Interviewer: The target is a bacteriocin immunity protein from Lactobacillus.

Target sequence: MFFNKKENEAEEAFKKQLETVANDPAVKANAALSNLIEAAVKKVEKSESIRSIASNLDTQLRSNFAENELPKAVISLQLDLARYSAVGANGVVLK

Starting nanobody, numbered sequentially like the target: QVQLQESGGGLVQAGGSLRLSCAASGNIRRIYIMGWYRQAPGKEREFVAAITRNGGTSYADSVKGRFTISRDNAKNTVYLQMNSLKPEDTAVYYCASGGGTYWGQGTQVTVSS

The predicted pose of the binder on its target:
């Protein structure tokens, strides 16, 4: 696939980001939140579009939680999801 | 269920400034991340900046130090202050909710050299 290398790097970075959030103690303590993050990890593993995963995860978080119910780690993730949902793999910053 | 309306675009000389506004209305209780995006003709849409209700911000590297996103929660309005504008900032600027579910119609920003 012509975009393989750059998209693979973005997928791995996004998966690692999601796994870090999933391992946050406040996230692990909330089963509904944990399930949403883990579902997104599985979508990245299936190579679903980063744009689609980001849009769907953000929508699910907004539908199920008020901002003050979400751990800081999840709010930080949602800032990045806003970028990924608009620009896809190119929004993922490699560092 | 949410309406976003941008304003403040226009024509400006390089080095100049503009302030964009995005007013949100409708069922906005769970819209807590808002952002600005831009698209120049023939190019992919590009992230510019995003802000949470609590004031956390994120910026594209290309605009850091020049653009400032802010919000007035009482007015449900998000602003983009654009300083030191360059011709490469020329684009249609869109306001959007987090997740890309709701988008404004866009406002044109044109920076002449």
């Amino acid at each position: 696939m012509f975009f393989n290398k750059k998209e693979n790097e973005a997928e791995e970075a996004f998966k690692k980001q999601l796994e870090t959030v999933a391992n946050d103690p406040a996230v692990k303590a909330n089963a509904a939140l944990s399930n949403l993050i883990e579902a997104a990890v599985k979508k990245v593993e299936k190579s679903e579009s980063i744009r689609s995963i980001a849009s769907n995860l953000d929508t699910q978080l907004r539908s199920n939680f008020a901002e003050n119910e979400l751990p800081k780690a999840v709010i930080s993730l949602q800032l990045d999801l806003a970028r990924y949902s608009a620009v896809g793999a190119n929004g993922v910053v490699l560092k | 269920q949410v309406q976003l309306q941008e304003s403040g675009g226009g024509l400006v000389q390089a080095g100049g400034s503009l302030r964009l506004s995005c007013a949100a209305s409708g069922n906005i209780r769970r819209i807590y991340i808002m952002g600005w995006y831009r698209q120049a003709p023939g190019k992919e849409r590009e992230f510019v900046a995003a802000i949470t209700r609590n004031g956390g911000t994120s910026y594209a590297d290309s605009v850091k130090g020049r653009f400032t996103i802010s919000r007035d929660n009482a007015k449900n309005t998000v602003y983009l202050q654009m300083n030191s504008l360059k011709p490469e900032d020329t684009a249609v600027y869109y306001c959007a909710s987090g997740g890309g579910t709701y988008w404004g119609q866009g406002t044109q920003v044109t920076v002449s050299s």

Designer: All structures and binding outcomes here are computational predictions, not measurements.

Interviewer: What comes of the first round, Y32G in CDR1 with T101N in CDR3?

Designer: Predicted binding is greatly improved, and this becomes the working design. Tyr32 lay against the target's Arg62, Ala66, Glu67 and Leu70, whereas glycine only grazes Arg62. Asn101 gives up threonine's hydrogen bonds to target Thr59 and Arg62. Meanwhile, the binder's Thr52 gains a hydrogen bond to Glu67. Removing the ring may let the loops settle closer, but neither edit can be credited alone.

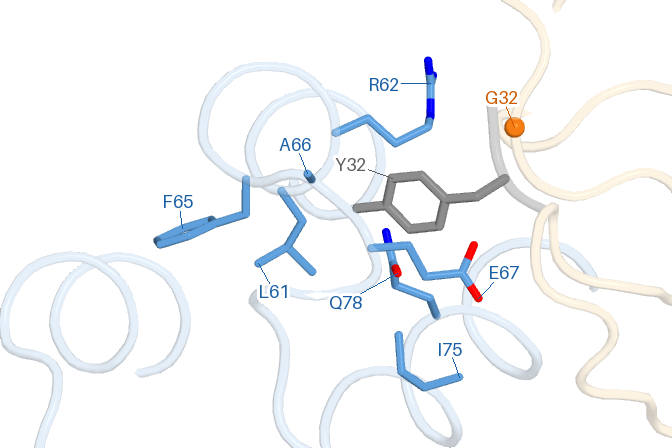
Y32G near target Arg62, Ala66 and Glu67, with the old side chain gray, the new orange and target residues blue. The close-ups each come from a single predicted structure, whose polar contacts are dashed; the description keeps to bonds found in a majority of the models.

Interviewer: Next come I33V in CDR1 and N54G in CDR2.

Designer: The modelled interface deteriorates sharply. Val33 keeps isoleucine's contacts with target Gln78, Leu79 and Ala82. Gly54 retains the backbone hydrogen bond to target Glu67 but loses asparagine's packing against it, which makes N54G the likelier cause.

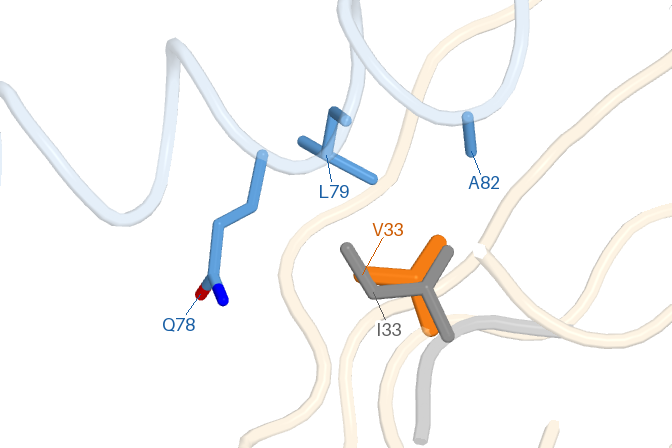
I33V beside target Gln78, Leu79 and Ala82.

Interviewer: And N54G by itself?

Designer: The predicted effect is strongly negative, with no reliable binding arrangement. Asn54 both rests against target Glu67 and bonds to it through the backbone. Glycine removes the side chain and probably loosens the loop.

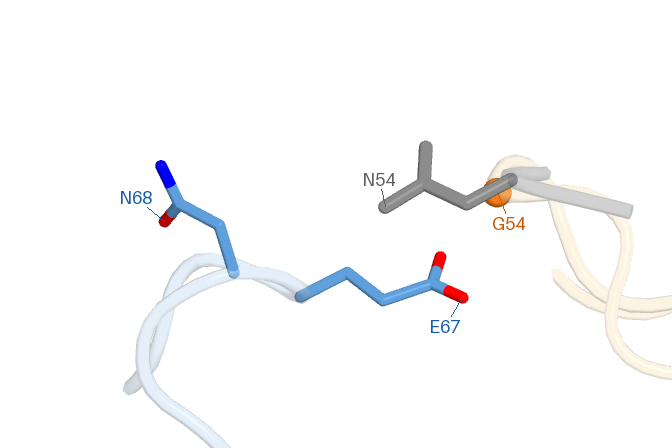
N54G near target Glu67 and Asn68.

Interviewer: What does G100A do in CDR3?

Designer: Predicted binding is much reduced, and the binder's placement becomes uncertain. Gly100 only brushes target Ser85, so contacts explain little. The loop may need a backbone shape that favors glycine.

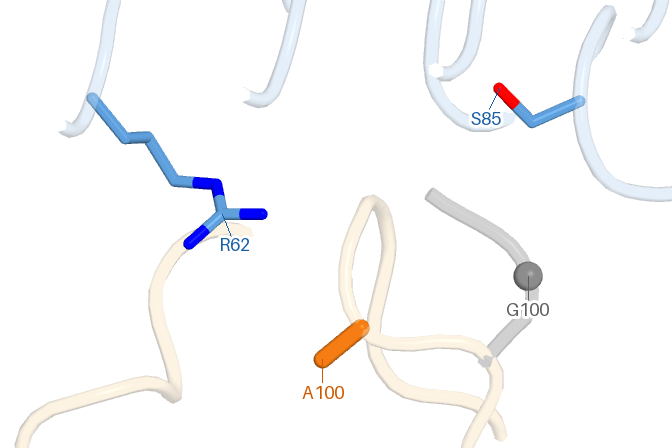
G100A laid onto the earlier design's pose, near target Arg62 and Ser85.

Interviewer: How about R30F in CDR1?

Designer: That variant is predicted to bind far more weakly and has no dependable pose. Arg30 hydrogen-bonds to target Arg62 through its backbone, which phenylalanine could also do, so the cause is unclear.

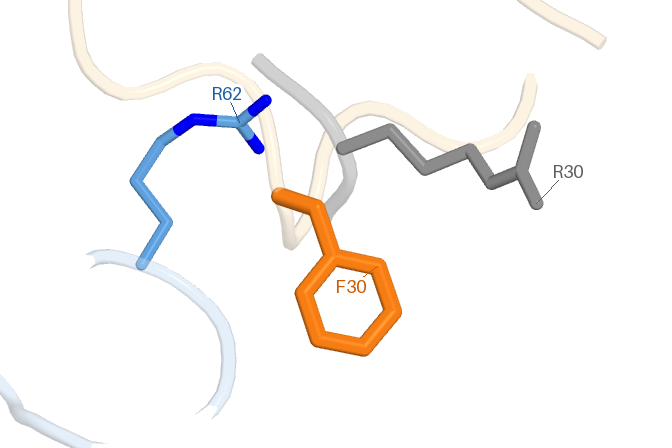
R30F laid onto the earlier design's pose, near target Arg62.

Interviewer: Then I33L, with R53N in CDR2?

Designer: The predicted effect is heavily negative, leaving the docking unresolved. Ile33 sits against target Gln78, Leu79 and Ala82, while Arg53 makes a backbone hydrogen bond to target Glu67. Leucine's different branching might fit poorly, or losing a positive charge near Glu67 might hurt. The pairing doesn't separate them.

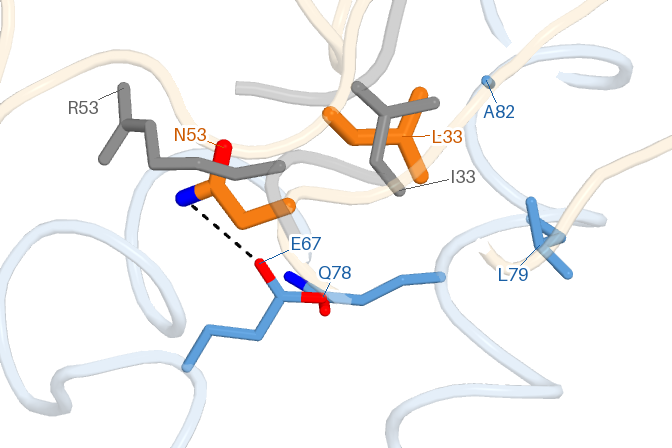
I33L and R53N with target Glu67, Gln78, Leu79 and Ala82.

Interviewer: What happens with G98F in CDR3?

Designer: Predicted binding falls steeply, and no convincing complex forms. Gly98 lies just within reach of target Asp58, Arg62 and Ala82. There is probably too little room between those helices for a ring.

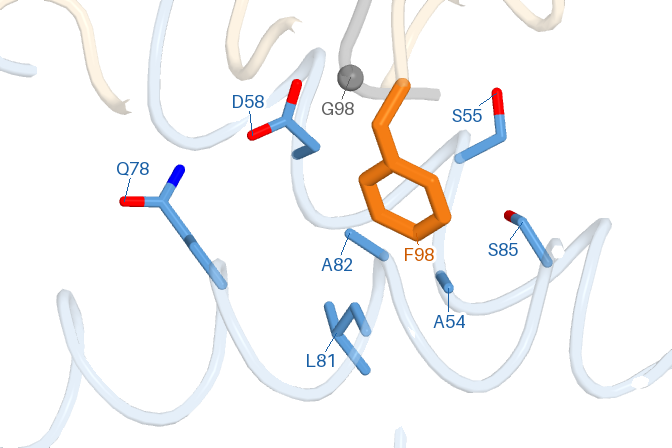
G98F among target Asp58, Gln78, Ala82 and Ser85.

Interviewer: And G98R, together with G56F in CDR2?

Designer: The modelled interface deteriorates badly, again without a trustworthy pose. Gly56 only skims target Leu79. Arginine at binder position 98 could in principle pair with target Asp58, but its bulk may matter more, as phenylalanine's seemed to. Either edit could be responsible.

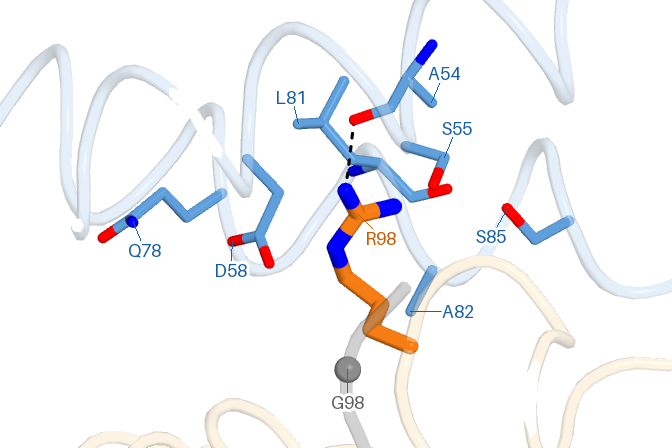
G98R among target Ser55, Asp58, Gln78 and Ser85.

Interviewer: What about G56V?

Designer: It is predicted to bind much more tightly and becomes the working design. Where glycine hardly reached target Leu79, valine nestles against target Ile75. Covering that hydrophobic patch with a compact nonpolar group apparently outweighs the loss of backbone hydrogen bonds from binder Arg30 to target Arg62 and from binder Gly99 to target Ser55.

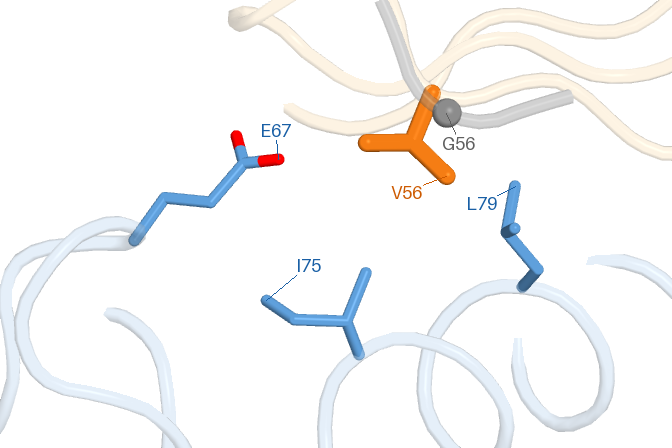
G56V near target Glu67, Ile75 and Leu79.

Interviewer: With Val56 in place, how does N54G fare?

Designer: Predicted binding is again greatly reduced. Gly54 keeps the backbone bond to target Glu67 but not the packing, and the pose shifts. Binder Ser58 and Tyr59 gain hydrogen bonds to target Arg83, while binder Thr52 stops packing against Glu67. Asparagine seems to help hold CDR2 in position.

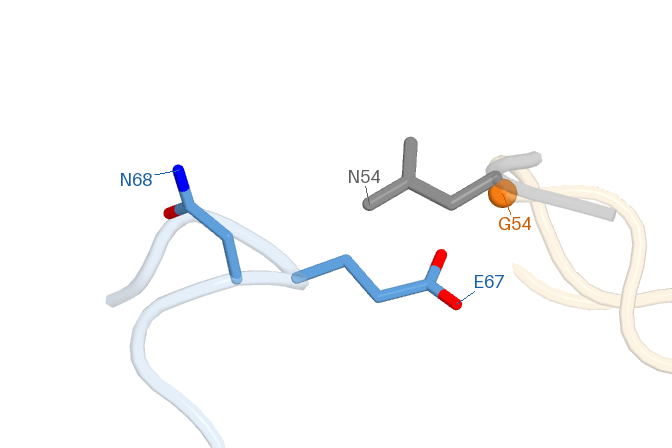
N54G beside target Glu67 and Asn68.

Interviewer: And T52N, in the same loop?

Designer: The predicted effect is large and negative, with no settled pose. Thr52 hydrogen-bonds to target Glu67 and leans on both Glu67 and Leu79. Its hydroxyl and methyl suit that mixed surface, while asparagine offers polarity without the methyl, which may explain the drop.

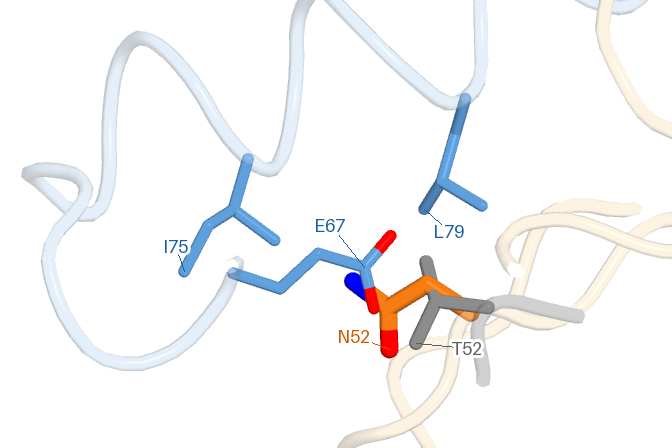
T52N with target Glu67, Ile75 and Leu79.

Interviewer: What follows from I28T, I31L and I33V, all in CDR1?

Designer: The modelled interface improves, and the working design takes all three. Binder position 28 has no lasting target contact before or after, and Leu31 newly grazes target Arg62. Val33 keeps target Gln78 but lets go of Leu79 and Ala82. Elsewhere, binder Arg30, Arg45 and Gly98 gain hydrogen bonds involving backbone atoms, to target Arg62, Ala86 and Ser85 respectively. That suggests better overall seating, though no edit is isolated.

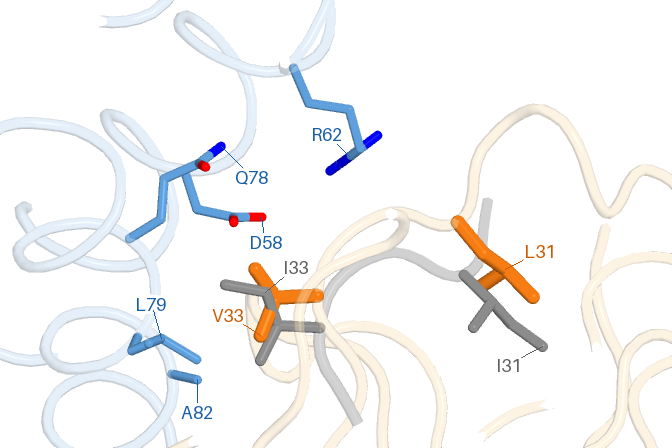
I33V and I31L near target Arg62, Gln78, Leu79 and Ala82.

Interviewer: Next, G32P in CDR1 with G99N in CDR3?

Designer: Predicted binding is sharply reduced. Pro32 presses more fully against target Arg62 than glycine did. Asn99 keeps Gly99's backbone hydrogen bond to target Ser55 but loses the one to Asp58, and binder Arg45 loses its bond to target Ala86. Either replacement could restrict a backbone that needs glycine's freedom.

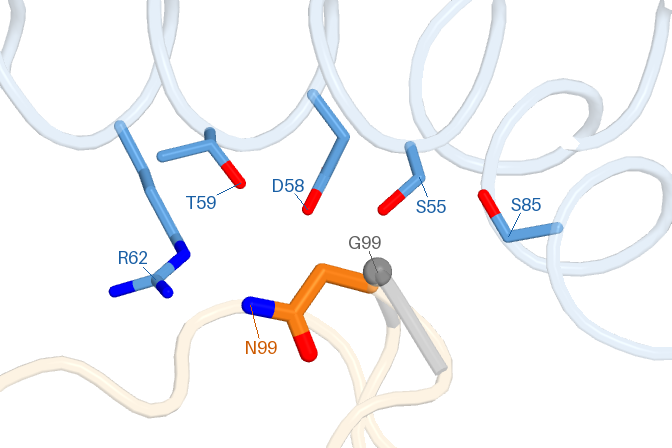
G99N near target Ser55, Asp58 and Arg62.

Interviewer: How do V56S, S58D and G99S work out?

Designer: Together they are predicted to bind more weakly. Ser56 only brushes target Ile75 and Leu79, where valine fitted snugly. Asp58 of the binder keeps serine's contact with Leu79 and forms salt bridges with target Arg83 and Lys95, but sits near the like-charged target Asp80. Ser99 trades backbone bonds to target Ser55 and Asp58 for a hydrogen bond to Arg62. The salt bridges apparently don't offset the rest.

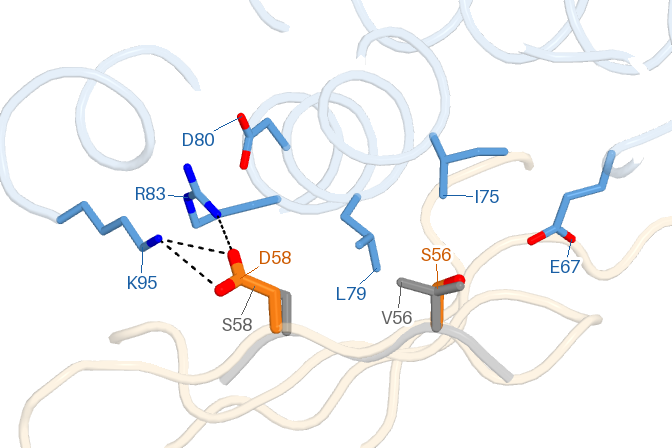
S58D and V56S with target Ile75, Leu79, Asp80, Arg83 and Lys95.

Interviewer: What about N54H, T57W and S58I in CDR2?

Designer: The predicted effect is negative. His54 keeps the contacts with target Glu67 and adds a hydrogen bond there, but loses the one Asn54 now makes to target Asn68. Trp57 scarcely reaches target Leu79, and Ile58 rests against it, much as the old residues did. The added bulk seems to buy little, though the cause isn't isolated.

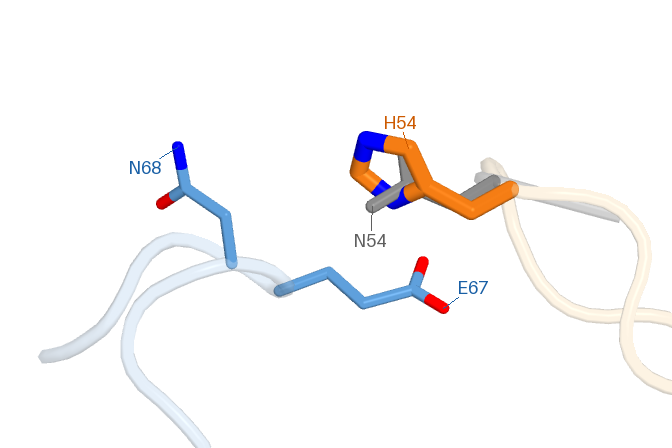
N54H beside target Glu67 and Asn68.

Interviewer: And T57I with G98R and G100R?

Designer: The modelled interface deteriorates severely, and no credible pose emerges. Thr57 is only lightly in touch with target Leu79. Gly98 makes a backbone hydrogen bond to target Ser85, and Gly100 grazes the same residue. The arginines probably crowd CDR3, consistent with earlier replacements at both positions.

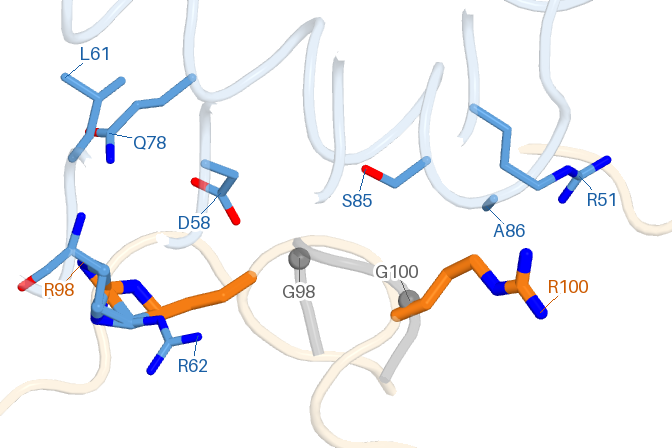
G98R and G100R near target Asp58, Arg62 and Ser85.

Interviewer: Which design comes out best overall?

Designer: The one carrying I28T, I31L, Y32G, I33V, G56V and T101N. Its predicted binding is greatly improved over the start, and its interface is modelled with confidence.

Final sequence: QVQLQESGGGLVQAGGSLRLSCAASGNTRRLGVMGWYRQAPGKEREFVAAITRNGVTSYADSVKGRFTISRDNAKNTVYLQMNSLKPEDTAVYYCASGGGNYWGQGTQVTVSS

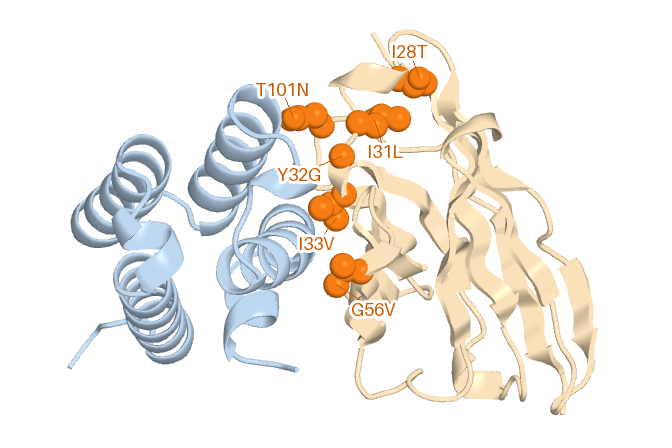
The final complex, with the target pale blue, the binder pale orange and side chains that differ from the start as orange spheres.

Interviewer: So what does this target want from a binder?

Designer: The predictions favor a close fit made with compact side chains. In CDR2, that means threonine at 52 between target Glu67 and Leu79, asparagine at 54 for Glu67 and Asn68, and a small hydrophobic residue, valine, at 56 against Ile75 and Leu79. In CDR3, they favor glycines at 98 to 100, letting the backbone approach target Ser55, Asp58 and Ser85. In CDR1, they favor keeping Arg30 and, less certainly, Gly32 near target Arg62, with Val33 against target Gln78.

The framework contributes too, although it goes unedited: binder Tyr37, Phe47 and Trp103 lay aromatic rings along target Ala82, Arg83 and Ala86, and binder Glu44 hydrogen-bonds to target Asn90.

The predictions argue against enlarging the CDR3 glycines, stripping the side chain from binder position 54, or accepting new salt bridges at the expense of hydrophobic packing and backbone hydrogen bonds.